# A nanobody against a type II toxin-antitoxin system RelE/ParE family toxin

Target, a RelE/ParE family toxin from Chloroflexota (possibly one domain of it): MAYRVELLRTAAKELERLPTEAKQAVRRAIAALADDPRPRGSRKLAGGHDYYRIRIGDDRVLYEVRARQVLVLLIAVGHRRDIYR

Starting nanobody, numbered sequentially along the chain: QVQLQESGGGLVQAGGSLRLSCAASGTFSYILAMGWYRQAPGKEREFVATITDDGDTDYADSVKGRFTISRDNAKNTVYLQMNSLKPEDTAVYYCAVAPLLRGRTVGPSSYWGQGTQVTVSS

The two are predicted to dock like this:
Amino acid sequence: MAYRVELLRTAAKELERLPTEAKQAVRRAIAALADDPRPRGSRKLAGGHDYYRIRIGDDRVLYEVRARQVLVLLIAVGHRRDIYR
Amino acid sequence: QVQLQESGGGLVQAGGSLRLSCAASGTFSYILAMGWYRQAPGKEREFVATITDDGDTDYADSVKGRFTISRDNAKNTVYLQMNSLKPEDTAVYYCAVAPLLRGRTVGPSSYWGQGTQVTVSS
């Protein structure tokens, strides 16, 4: 089952700010979520909602899986030092 | 809303140790990161240490090797073990968190505690 992948406006801006090589790697990982929203290395965040994080080198992608809508929604993208500051 | 309760500050002689604690409570889905900042008199607030929910840590160069950050995810509590304290560490120490709120992305660390005074005498 293929998921639709959408980005919050803020996450899209964060993605565009990444250096070229990192941006390409993150784009590939995001596209892959359509076919597998829980890839190897993903971590479900506690708290009762379907929030997940993946690591791509020093970068992090935070997303929500909305199974009823068959949707992956990207919430945040950024370097590990910056994304939670 | 997120509430932060710091404790553990006090007066200590140079070379001594203190352990700070901060518990987070309130209306949040998850705490992605917790950390400590400090502000000395007449200076701007500066970064001290941060820890993510998956244990990734970062420290200011001035405290590296002397301070250790840790967290208890079940209690939403962060700790700062401060060893080999110097008079330069004298400051008000603030707990900060990066929550994941319902309907909201990861925001800046805009949730700060009241602060706890740490005074290191020479």

All structures and binding outcomes here were computed, and none was measured.

## CDR2 and the target's arginines

Round 1 made the mutation D56S in the starting nanobody, the initial reference. D56, in CDR2, formed salt bridges with target R60 and R80. The variant was predicted to bind far more weakly and was dropped. It could not be placed reliably on the target, perhaps because this design depended on the negative charge that serine lacks.

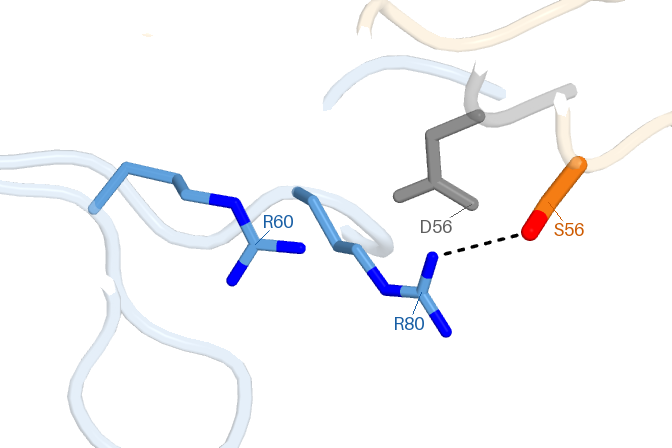
D56S beside target R60 and R80, with the old side chain gray, the new one orange and target residues blue. Each close-up shows one of several predicted models, with close polar atoms joined by dashes; the discussion ignores those that don't recur across predictions.

Round 2 tested D54N, at a CDR2 aspartate that lay against target R53 and formed salt bridges with R53 and R55. This was predicted to diminish binding sharply, leaving no trustworthy model of the complex. Asparagine keeps roughly the shape of aspartate but is neutral, so the charge was probably what mattered.

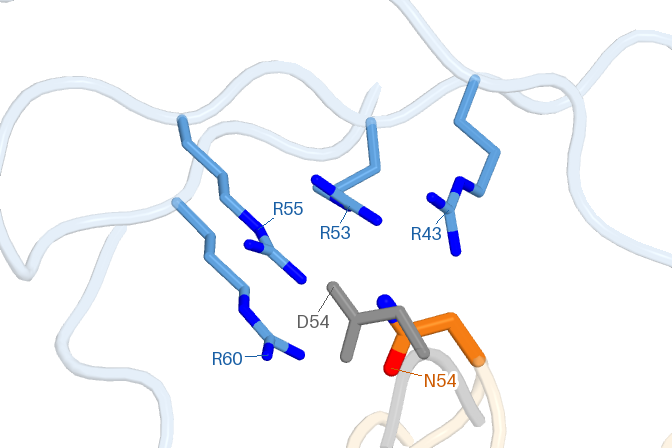
D54N with target R53, R55 and R60.

## CDR3 and contacts on either side

In round 3, T105V changed a CDR3 threonine that only grazed target I75. The mutation was predicted to boost binding and became part of the reference. V105 lightly touched target L62, I75 and A76. Replacing a hydroxyl with a methyl group likely suited this nonpolar patch of strand, though the contacts were faint.

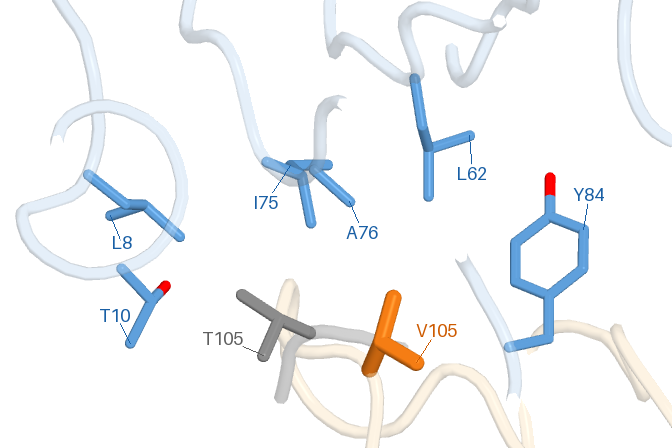
T105V near target L62, I75 and A76.

Round 4 combined S29Y, T57S and D58N. S29, in CDR1, rested against target H49; in CDR2, T57 had no consistent partner and D58 paired with target R85. Much weaker binding was predicted, and the set was discarded. No dependable pose emerged. The lost salt bridge or the bulky tyrosine could have been responsible, but their effects could not be separated.

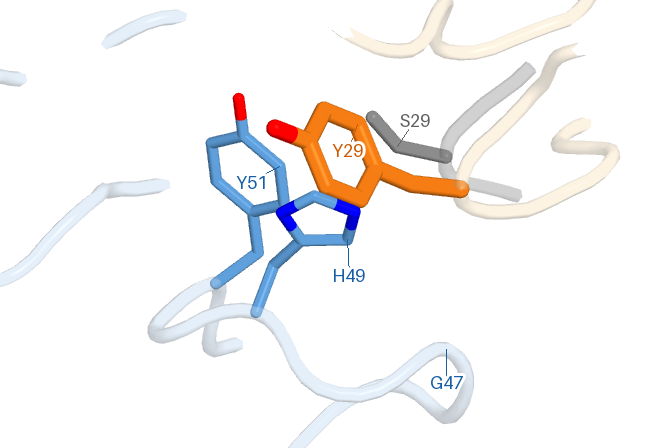
S29Y, laid onto the earlier design's pose, near target H49 and Y51.

Round 5 introduced G103R in CDR3, where the glycine backbone hydrogen-bonded to target Y51. The variant was predicted to bind more weakly and was not kept. R103 lay against target L73 and near R66, while binder L100 picked up target L62. The hydrogen bond was gone, and repulsion between the arginines may have added to the cost.

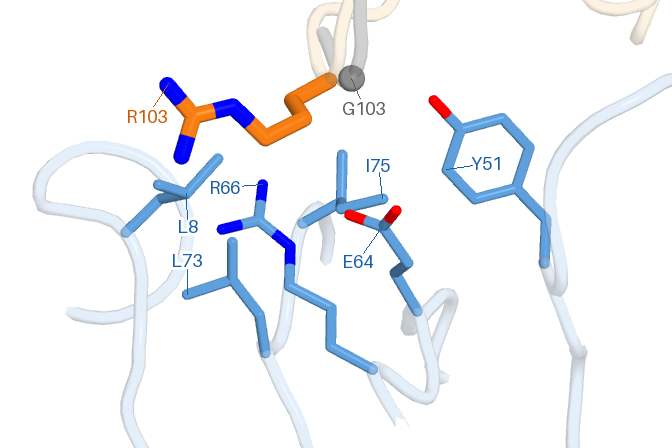
G103R among target Y51, R66 and L73.

P108K, in round 6, replaced a CDR3 proline that leaned on target R85. Predicted binding was essentially unchanged, so proline stayed. K108 only brushed target Y84 and R85, while binder V105 gained contact with Y84. The gain and loss may have balanced.

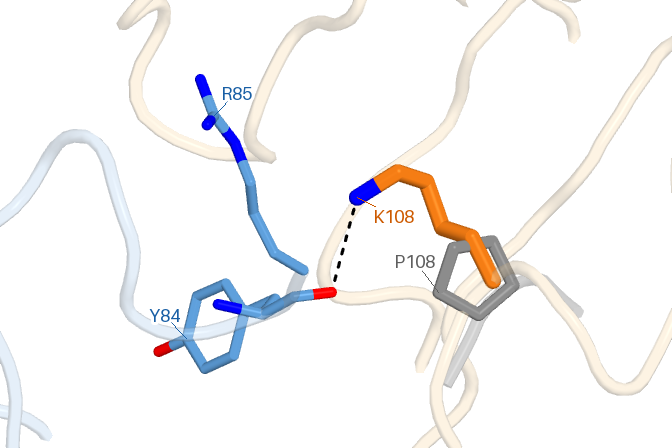
P108K beside target Y84 and R85.

## CDR2 facing R53 and R80

Round 7 tried D53S, removing a CDR2 salt bridge with target R53. It was predicted to diminish binding severely and was set aside. The pose became uncertain, suggesting that neighboring D54 alone could not satisfy this positively charged patch.

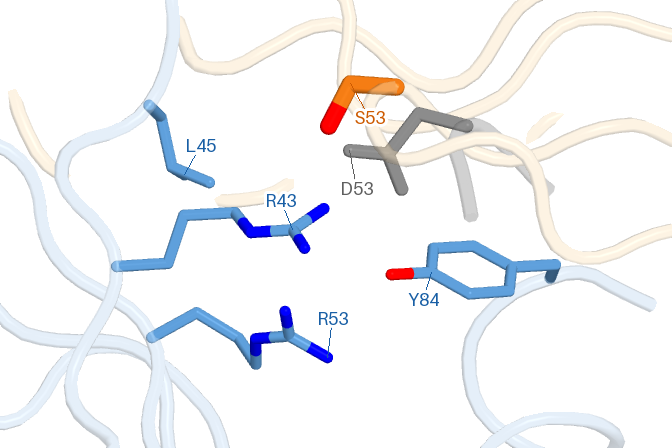
D53S with target R53 and nearby R43, L45 and Y84.

Round 8 made D56N; in the current reference, D56 paired with target R80. This variant was predicted to bind far more weakly, with no reliable placement. Neither serine nor asparagine had worked as a lone replacement, which pointed to a need for the charge in these backgrounds.

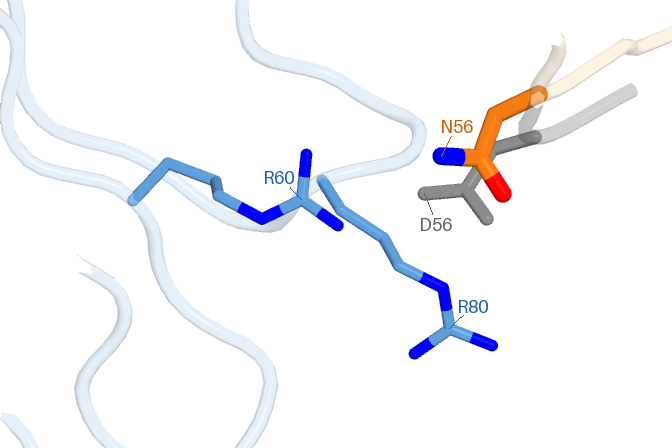
D56N beside target R60 and R80.

## CDR1 and CDR3 around Y51 and Y84

Round 9 brought together S29T, L32F and R104N. In CDR1, S29 touched target H49 and L32 nestled against L62 and Y84; in CDR3, R104 skimmed target I75. The combination was predicted to diminish binding greatly and was rejected. Without a credible pose, crowding by phenylalanine was only one possible cause.

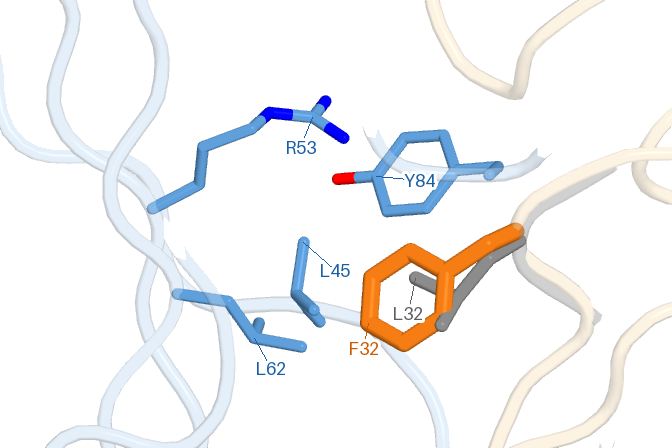
L32F, laid onto the earlier design's pose, near target L45, L62 and Y84.

Round 10 applied Y30V, A33V and G103M. In CDR1, Y30 covered target L45 and A46, and A33 met Y84; the G103 backbone bonded to target Y51. The model predicted much weaker binding, and none was retained. The complex could not be modelled with confidence. Shrinking Y30 or enlarging either small residue might have spoiled the fit.

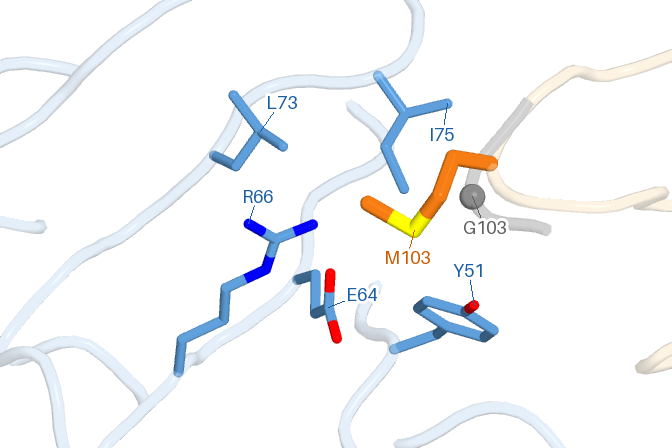
G103M near target Y51, L73 and I75.

Round 11 added just a methyl group with G103A, at the glycine bonded to target Y51. The variant was predicted to bind more weakly, so glycine remained. A103 preserved the backbone hydrogen bond and lay against target Y51 and I75, so the contacts did not explain the decline. The loop may need a backbone shape that glycine adopts most easily.

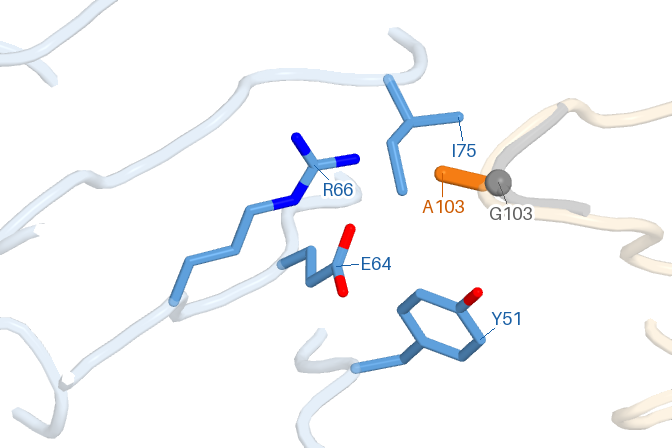
G103A beside target Y51 and I75.

In round 12, L100F enlarged a CDR3 leucine that sat against target Y51. A steep loss of binding was predicted, and leucine was kept. No convincing pose was found; a rigid aromatic ring may not fit where the branched side chain did.

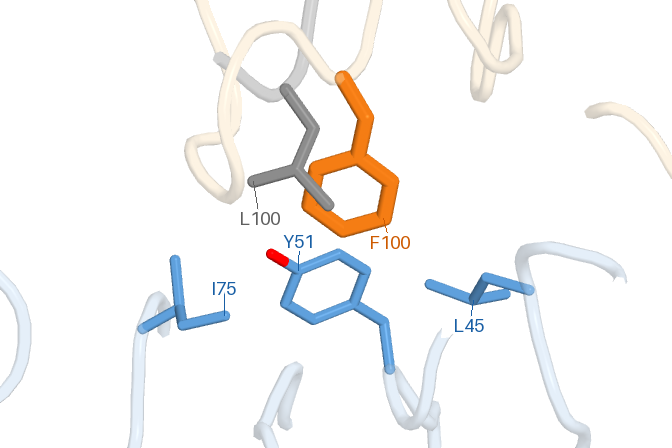
L100F with target L45, Y51 and I75.

Round 13 tested G103Y at the backbone contact with target Y51. It was predicted to diminish binding heavily, and the variant could not be docked with any certainty. Every replacement for G103 had fared worse, consistent with a tight spot or a loop shape that favors glycine.

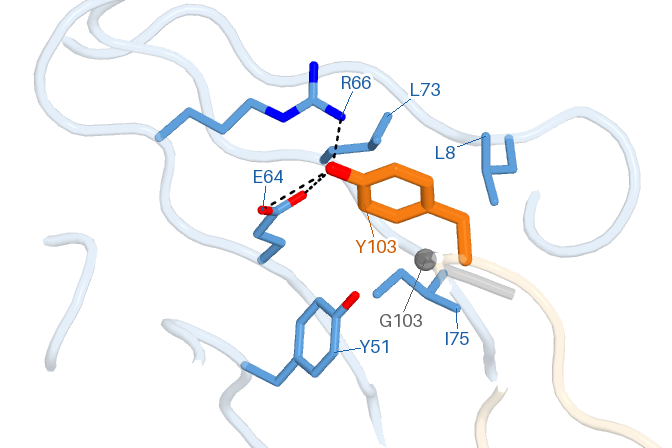
G103Y among target Y51, R66, L73 and I75.

Round 14 made L32M, at the CDR1 leucine touching target L62 and Y84. Binding was predicted to stay about level, and the reference stood. M32 held those contacts and also reached target L45. A flexible nonpolar chain of similar size apparently served equally well.

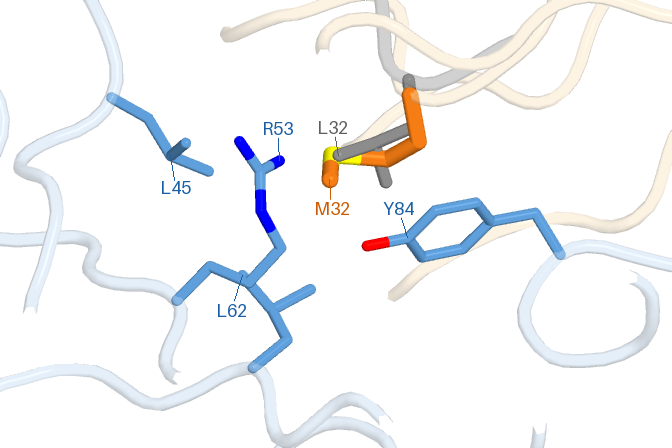
L32M among target L45, L62 and Y84.

## The H49 and R80 loops

Round 15 combined S29D, A33S and D56S. S29 had touched target H49, A33 had rested on Y84, and D56 had formed a salt bridge with R80. The variant was predicted to bind more tightly and became the reference. D29 lay against target H49 and Y51 and hydrogen-bonded to both. S33 stayed on Y84, S56 only grazed R80, and binder L100 gained target L62.

D56S alone had been very damaging in round 1, so its effect evidently depended on the rest of the design, which now also included V105. The new hydrogen bonds from D29 may have compensated, but no single mutation could be credited.

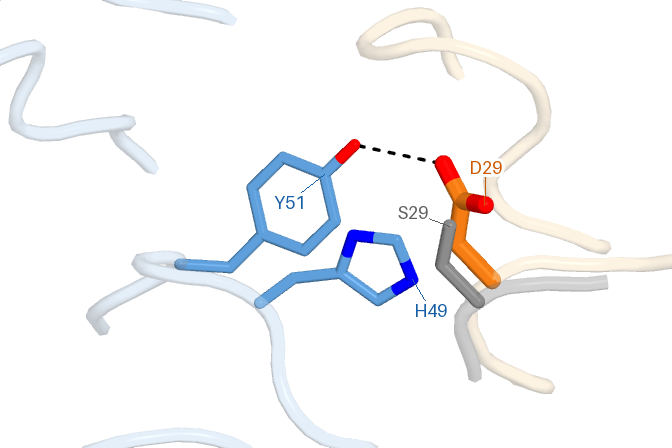
S29D beside target H49 and Y51.

Round 16 introduced T52L, at a CDR2 threonine in marginal contact with target R80 and Y84. It was predicted to boost binding and was kept. L52 settled against both residues, while the backbone of binder T57 gained a hydrogen bond to R80 and binder D58 came against target R81. The longer nonpolar side chain probably filled space between the tyrosine ring and the arginine's aliphatic stem.

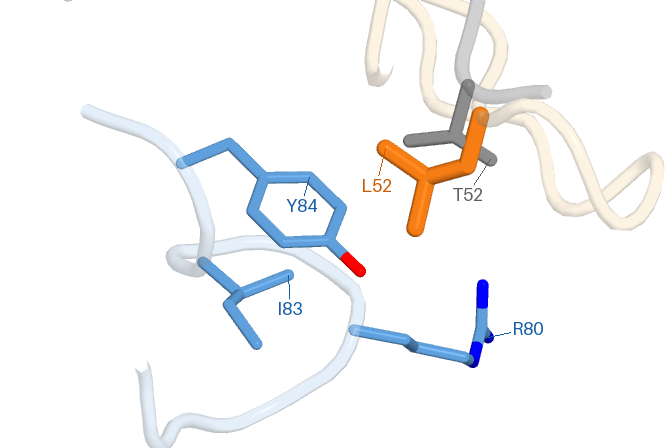
T52L near target R80, I83 and Y84.

## The whole interface

The best design carried S29D, A33S, T52L, D56S and T105V. It was predicted to bind far more tightly than the starting nanobody, with a confidently modelled interface.

Final sequence: QVQLQESGGGLVQAGGSLRLSCAASGTFDYILSMGWYRQAPGKEREFVATILDDGSTDYADSVKGRFTISRDNAKNTVYLQMNSLKPEDTAVYYCAVAPLLRGRVVGPSSYWGQGTQVTVSS

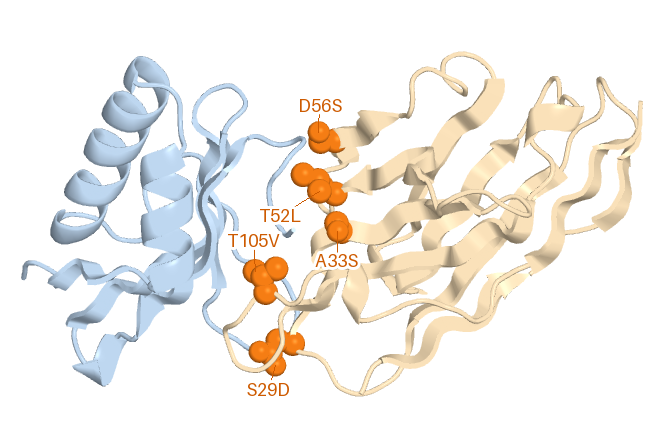
The final complex, with the target pale blue, the binder pale orange and side chains that differ from the start as orange spheres.

The predictions favored acidic side chains opposite the target's arginines. In the final model, binder D53 paired with target R53, D54 with R53, R55 and R60, and D58 with R81. Neutral replacements at 53 and 54 were costly. Serine at binder 56, finally hydrogen-bonded to target R80, was tolerated only alongside other mutations.

Around target Y84, L62 and Y51, the predictions favored medium-sized nonpolar residues: leucine or methionine at binder 32, leucine at 52 and 100, and valine at 105. Binder Y30 covered target L45 and A46, and D29 supplied hydrogen bonds to target H49 and Y51, though neither was tested alone. The predictions argued against phenylalanine at 100, against removing CDR2 charges in isolation, and against replacing G103, where even alanine lost ground.